A lone phenylalanine stands out among the aliphatic, polar and charged side chains on one largely helical face of the target, the ATP synthase F1 subunit delta from Gammaproteobacteria. The binder is a nanobody, and each variant is compared with its parent, the best design up to that point. Every structure and binding effect described here comes from computation, not measurement.

Target sequence: VENQSVEKWQNMLAFTSEVTRNEQVGELLSGSIAPDRLAKTYISVCGDEIDEHVQNLIRIMAENGRLSTLPEVLAQFIQLRDTLE

Starting nanobody: QVQLVESGGGLVQAGGSLRLSCAASGFISSRSITHWYRQAPGKEREWVAAIVIHIDETHYADSVKGRFTISRDNAKNTVYLQMNSLKPEDTAVYYCNVVTLDRRRRLVSYWGQGTQVTVSS

Computed backbone of the complex, before any changes:
Amino acid sequence: VENQSVEKWQNMLAFTSEVTRNEQVGELLSGSIAPDRLAKTYISVCGDEIDEHVQNLIRIMAENGRLSTLPEVLAQFIQLRDTLE
Amino acid sequence: QVQLVESGGGLVQAGGSLRLSCAASGFISSRSITHWYRQAPGKEREWVAAIVIHIDETHYADSVKGRFTISRDNAKNTVYLQMNSLKPEDTAVYYCNVVTLDRRRRLVSYWGQGTQVTVSS
Repeated sequence: VENQSVEKWQNMLAFTSEVTRNEQVGELLSGSIAPDRLAKTYISVCGDEIDEHVQNLIRIMAENGRLSTLPEVLAQFIQLRDTLE
Repeated sequence: QVQLVESGGGLVQAGGSLRLSCAASGFISSRSITHWYRQAPGKEREWVAAIVIHIDETHYADSVKGRFTISRDNAKNTVYLQMNSLKPEDTAVYYCNVVTLDRRRRLVSYWGQGTQVTVSS
């Protein structure tokens, strides 16, 4: 297990989760915007704070209607990390 | 600190057109989203449209799709809402909102003061 990779993932997920908690972003998530367009929006806002792996995660979650669950994903990731460390 | 100033509101007959402007002062990241919202008296605020500045991606509420067009002029730091085929139910105060990263890389939201749009039948 690579601690640097885990911390990098955690930091990127934490930032993405903060974007998800933004009230105006949340209103977009509850709209009827097509998943691929919603993913493009998310990725654009996150910019250089995320890498291609997190970008792909965002695309997958958007396709499955699960972007609003990113804060829960982070919480579960942190809990798993704490168990392993 | 960013300030947003809406303009272009007014009274117009049904079927008419107006163009709203949202001018920003101060620094705004190119990775920002500008929204238009509206609020009619006695109703909750309603999202209208959004533009993702960096990729020029636009989104619209179903109630305005095909009638409203959001656009931007980066040189003037201004986002526009072109409203065509206006209906009395479009009557509201229109607010612009910018979601952006500040210089400390925190996600922040700025609001304008609003501009009144009144559509008479």

Residues are numbered sequentially along each chain, not by an antibody scheme.

## Variant 1: two isoleucines

V52I+R105I, in CDR2 and CDR3, ranks worse than the starting design, which remains the parent. Neither nanobody can be placed reliably on the target, so contacts cannot explain the difference.

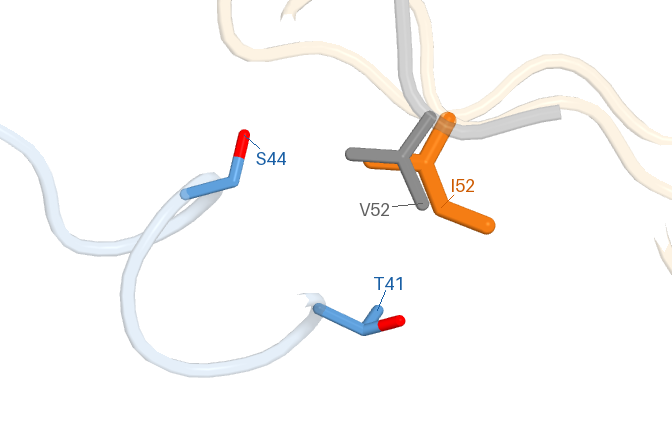
V52I near target Thr41 and Ser44, with the old side chain gray, the new one orange and target residues blue. These views use one predicted model apiece and draw its polar contacts as dashes; a bond that most other predictions lack is treated as absent in the text.

## Variant 2: branched side chains

H59V+V99I, also in CDR2 and CDR3, leaves predicted affinity about the same. There is still no dependable model of the complex to interpret, and the parent stays.

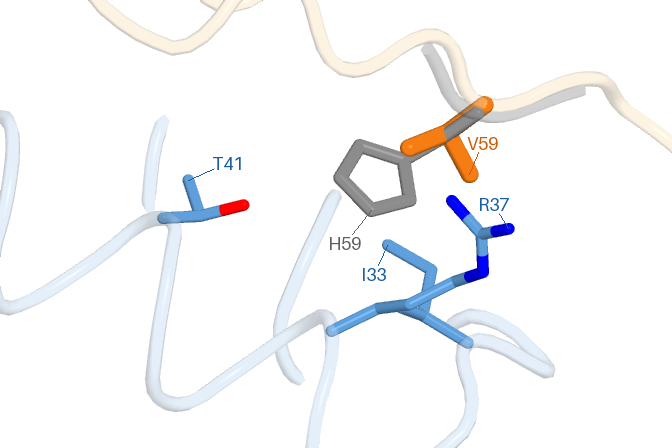
H59V near target Ile33, Arg37 and Thr41.

## Variant 3: charges in CDR1 and CDR2

R31H+E57D is predicted to improve binding. A credible pose now emerges: binder His31 lies against target Ser44 and Gly47 and hydrogen-bonds to the Ser44 backbone, while binder Asp57 forms a salt bridge with target Arg37. The shorter side chains may allow a closer approach, though their effects cannot be separated. Both mutations are carried forward.

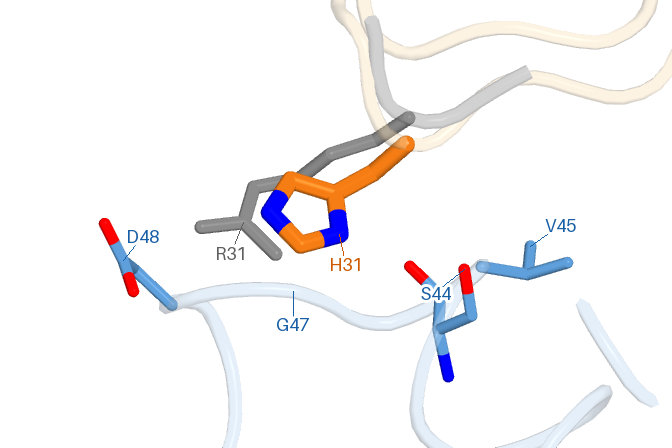
R31H beside target Ser44, Val45, Gly47 and Asp48.

## Variant 4: adding and removing bulk

With A50L+R106G, predicted affinity falls. In the parent, Ala50 only grazes target Leu28, as Arg106 does target Glu18, yet the variant's placement becomes uncertain. Leucine may crowd the interface, or glycine may loosen CDR3 and forfeit an attraction to the glutamate. Neither is kept.

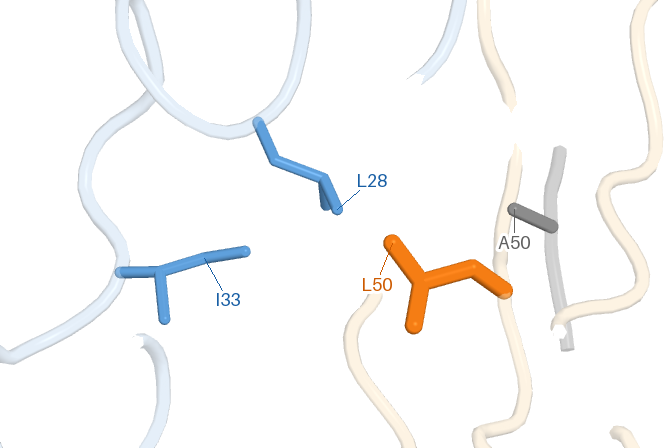
A50L near target Leu28 and Ile33.

## Variant 5: smaller side chains

I55V+N97G ranks far worse and is dropped. The parent's Ile55 rests against target Lys40, and its Asn97 against target Gln24, whereas the variant finds no convincing pose. Trimming these side chains probably removes useful packing, and glycine could also unsettle the base of CDR3.

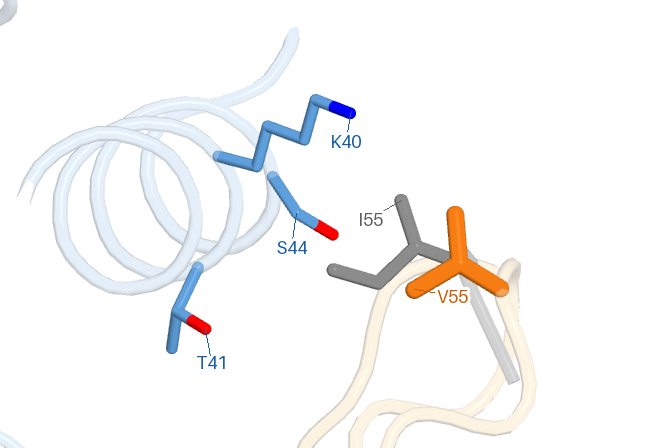
I55V, overlaid on the parent's pose, with target Lys40, Thr41 and Ser44.

## Variant 6: serine and glutamate

V52S+L101E is predicted to impair binding severely, so the parent stands. Binder Val52 had contacted target Thr41, and Leu101 the ring of target Phe15; their polar replacements leave the complex poorly defined. Lost hydrophobic contact is one plausible cause, and repulsion between the new glutamate and nearby target Glu49 is another.

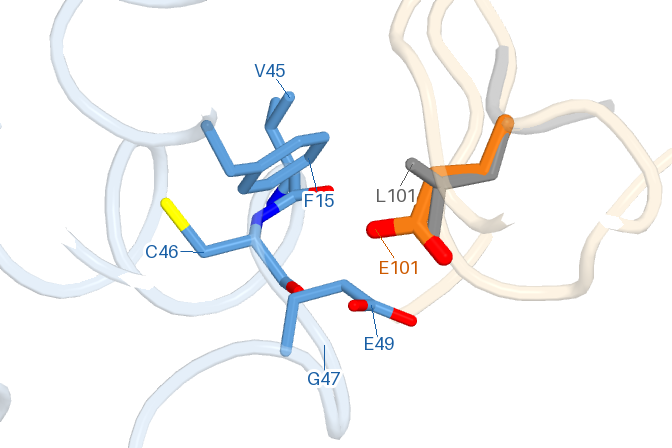
L101E, overlaid on the parent's pose, with target Phe15, Val45 and Glu49.

## Variant 7: methionine and glutamine

V99M+L101Q ranks level with the parent and is not adopted. Binder Met99 trades valine's contact with target Gln24 for Asn22, Val25 and Val45. Binder Gln101 stays against target Phe15 and hydrogen-bonds to the backbone of Val45 and Cys46. Elsewhere, binder Arg45 gains a salt bridge to target Glu23, while binder His35 loses its hydrogen bond to the target's Gln24 backbone. Gains and losses seem to cancel.

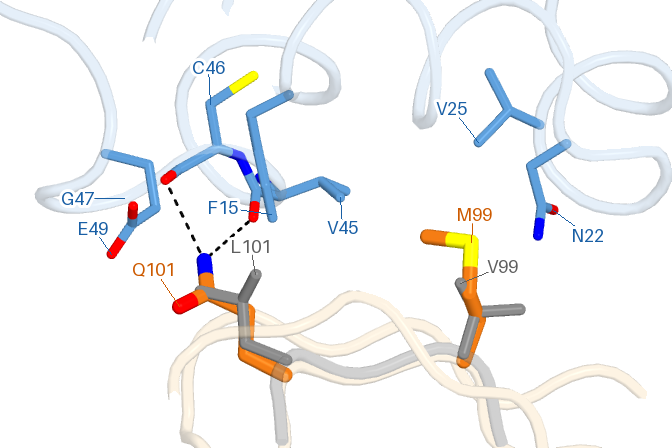
V99M+L101Q among target Phe15, Asn22, Val25, Val45 and Cys46.

## Variant 8: glycine and aspartate

Predicted affinity falls with H54G+S109D, and the pair is discarded. The parent's His54 merely brushes target Ser44, but its Ser109 hydrogen-bonds to target Gln24. The variant lacks a reliable pose, perhaps because aspartate suits this acid-rich surface poorly or because glycine makes CDR2 too flexible.

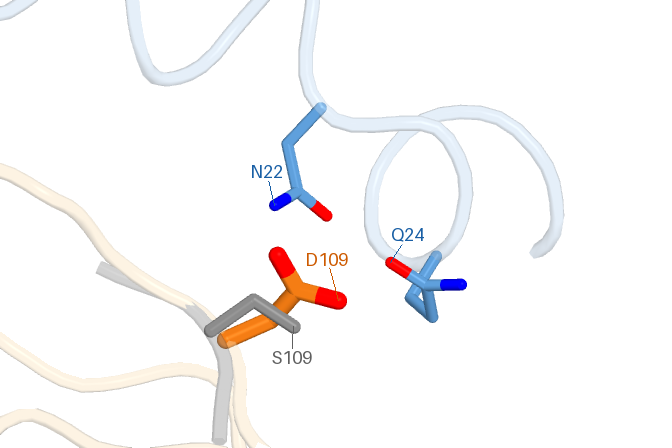
S109D near target Asn22 and Gln24.

## Variant 9: moving a charge within CDR3

N97K+R106Q ranks far below the parent, which is retained. With Asn97 against target Gln24 and Arg106 just reaching target Glu18 both replaced, the nanobody no longer docks convincingly. A long, charged lysine may not fit beside Gln24, though losing the arginine could also matter.

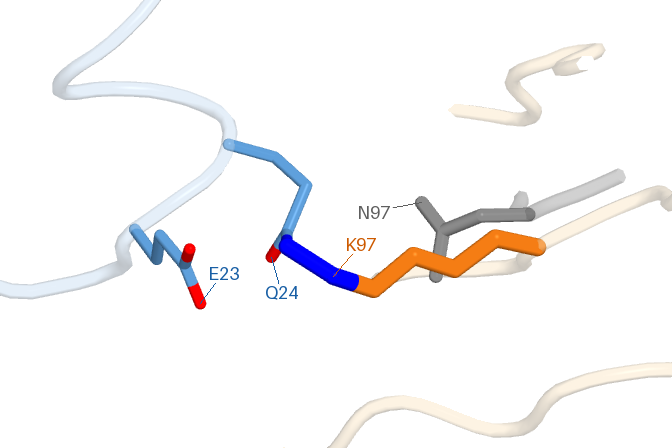
N97K near target Glu23 and Gln24.

## Variant 10: arginine at position 99

V99R alone makes predicted affinity fall sharply and is rejected. Binder Val99 sits against target Gln24, and with arginine no clear binding mode remains. Since isoleucine and methionine were tolerated here in paired mutations, the likely problem is burying a charged group this large.

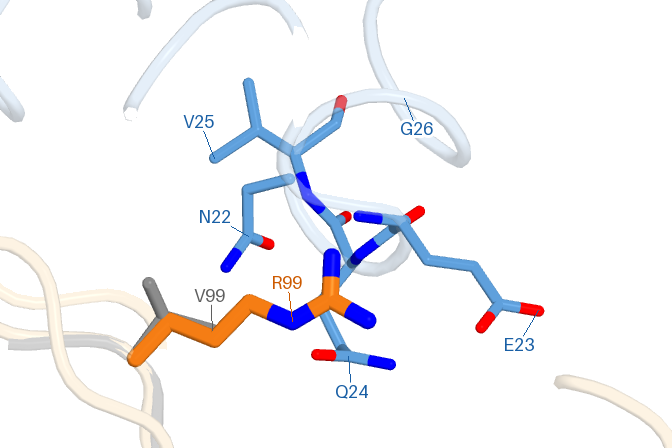
V99R, overlaid on the parent's pose, with target Asn22, Glu23, Gln24 and Val25.

## Variant 11: both ends of CDR3

N97V+S109T ranks better and becomes the parent. Binder Val97 keeps asparagine's contact with target Gln24. Where serine hydrogen-bonded to Gln24, binder Thr109 packs against it and bonds to target Asn22 instead. The framework's Tyr37 also gains a hydrogen bond to Gln24. Compact, branched side chains may enclose the glutamine more snugly, but the credit belongs to the pair.

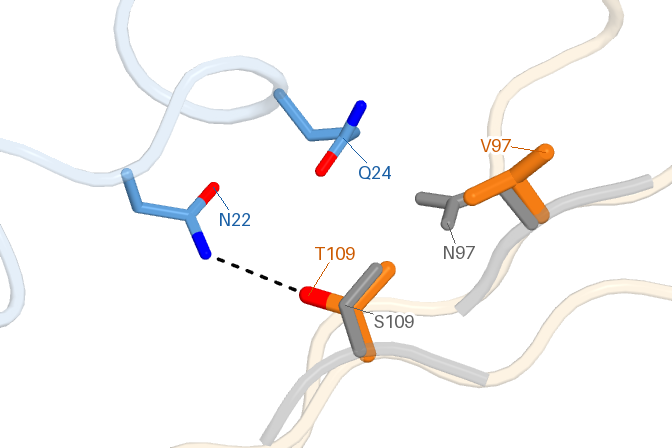
N97V+S109T beside target Asn22 and Gln24.

## Variant 12: exchanging rings

H35F makes little difference to predicted binding. Like histidine, binder Phe35 touches target Gln24 and Leu28, but it cannot hydrogen-bond to the Gln24 backbone. Binder Tyr37 also loses its bond to Gln24, and Trp47 replaces binder Ile33 against Leu28. Hydrophobic packing may offset the lost bonds. His35 stays.

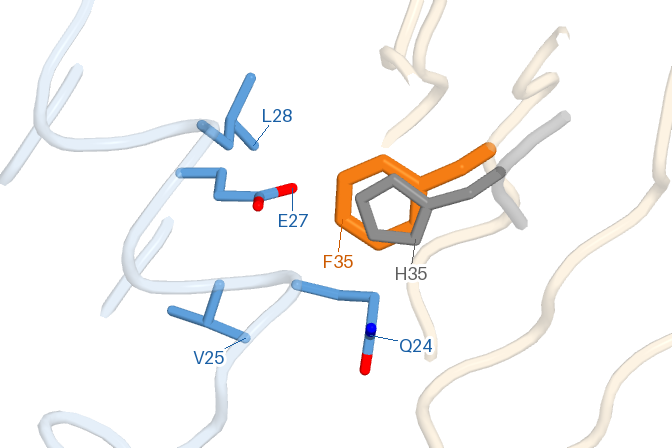
H35F with target Gln24, Val25, Glu27 and Leu28.

## Variant 13: lysine at position 101

With L101K, predicted affinity rises strongly. Binder Lys101 preserves leucine's packing against target Phe15 and Glu49 and adds salt bridges to Asp48 and Glu49. Lysine appears to suit both surfaces, its hydrocarbon stem covering the ring while its amine reaches the acidic loop. That reading also fits the unchanged ranking of the glutamine variant and the poor one of the glutamate variant. L101K joins the parent.

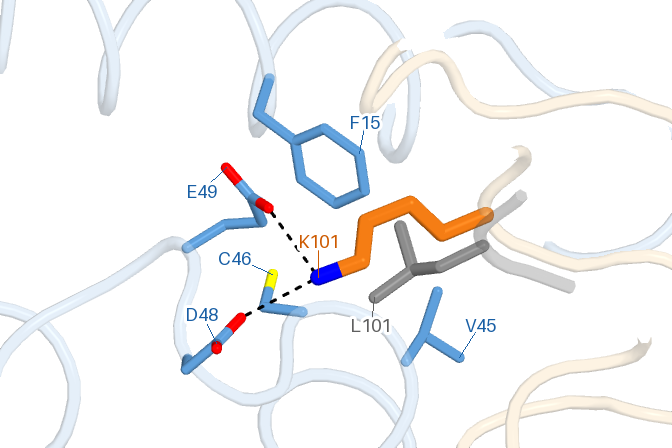
L101K with target Phe15, Asp48 and Glu49.

## Variant 14: glycine and glutamine

S32G+T58Q ranks about the same and is left behind. Binder position 32 has no lasting target contact either way, and position 58 hydrogen-bonds to target Arg37 through its own backbone, which probably makes the side chain unimportant. Extra packing appears at target Val25, Leu28 and Thr41, while binder Tyr37 loses its bond to Gln24.

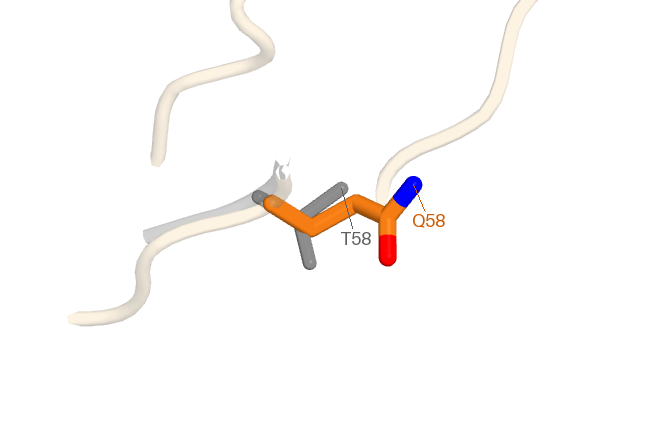
T58Q, with no target residue close enough to be drawn.

## Variant 15: phenylalanine and valine

Predicted affinity holds steady with H59F+R105V, so the parent is unchanged. Binder Phe59 extends histidine's contact with target Leu28 to Ile33 and Arg37, and further contacts form elsewhere. Binder Val105 still touches target Glu49 but lacks arginine's salt bridge, and Lys101 loses its bridge to target Asp48. Broader packing seems to balance weaker charge pairing.

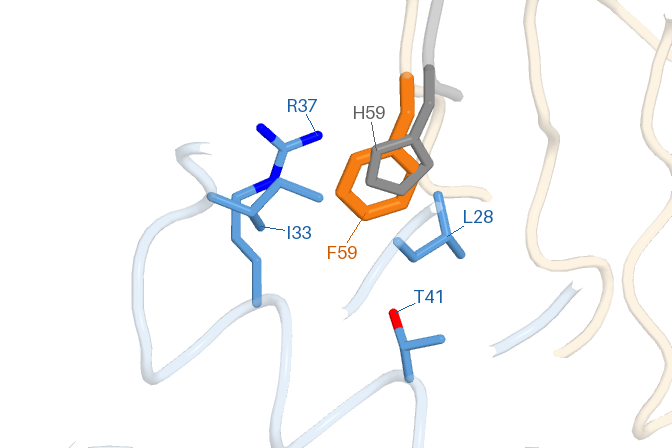
H59F with target Leu28, Ile33, Arg37 and Thr41.

## Variant 16: neighbors in CDR2

H54G+I55E is predicted to impair binding greatly and is not kept. Binder Gly54 loses histidine's faint contact with target Ser44. Binder Glu55 lies against target Lys40, as isoleucine did, and even adds a salt bridge. Elsewhere, binder Val52 gains contact with target Thr41 and Tyr37 loses its bond to target Gln24. These changes hardly explain so large a drop; dehydrating the glutamate or loosening the loop may be costly.

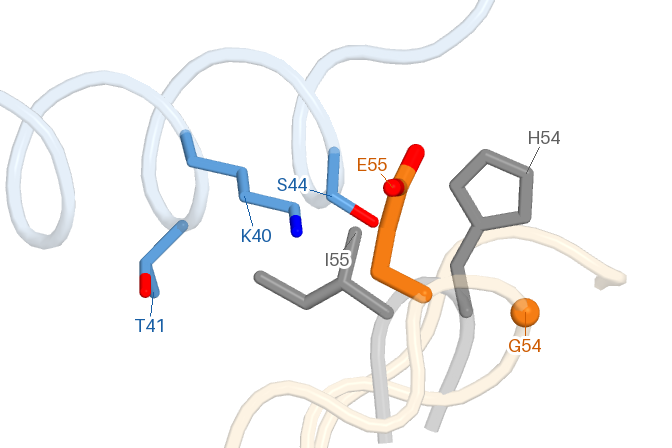
H54G+I55E near target Lys40, Thr41 and Ser44.

## What this target wants

The best design is variant 13, carrying R31H+E57D+N97V+L101K+S109T. It ranks far better than the start, and its interface is modelled with moderate confidence.

Final nanobody: QVQLVESGGGLVQAGGSLRLSCAASGFISSHSITHWYRQAPGKEREWVAAIVIHIDDTHYADSVKGRFTISRDNAKNTVYLQMNSLKPEDTAVYYCVVVTKDRRRRLVTYWGQGTQVTVSS

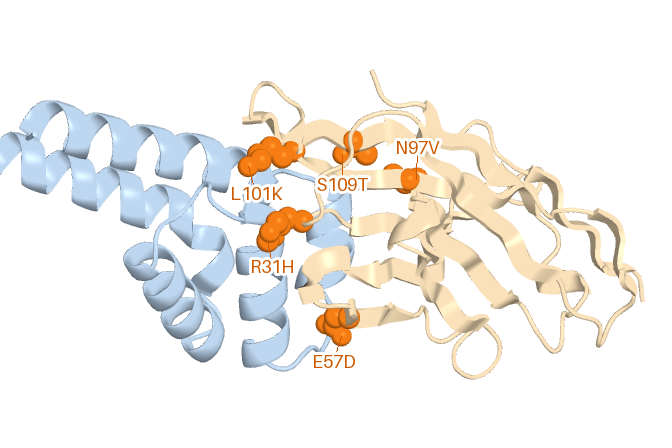
The final complex, with the target pale blue, the binder pale orange and side chains that differ from the start as orange spheres.

Most clearly, the predictions favor lysine at binder position 101, combining a nonpolar stem for target Phe15 with a positive tip for Asp48 and Glu49. Binder Arg105 and Arg106 extend this charge pairing to target Glu49 and Glu18, while binder Leu107 covers target Phe15 and Val19.

Around target Gln24, they favor compact, uncharged residues: binder Val97, Val99 and Thr109, supported by hydrogen bonds from His35 and Tyr37. Along the target helix from Arg37 to Ser44, the preferred combination is a short acid at binder position 57, isoleucine at 55 and histidine at 31.

The predictions argue against arginine at 99. Less certainly, because the mutations came in pairs, they also disfavor lysine at 97, acids at 55, 101 or 109, and glycine at 54, 97 or 106. A new contact is no guarantee of higher predicted affinity, and the largest gain comes from adding complementary charge while preserving existing packing.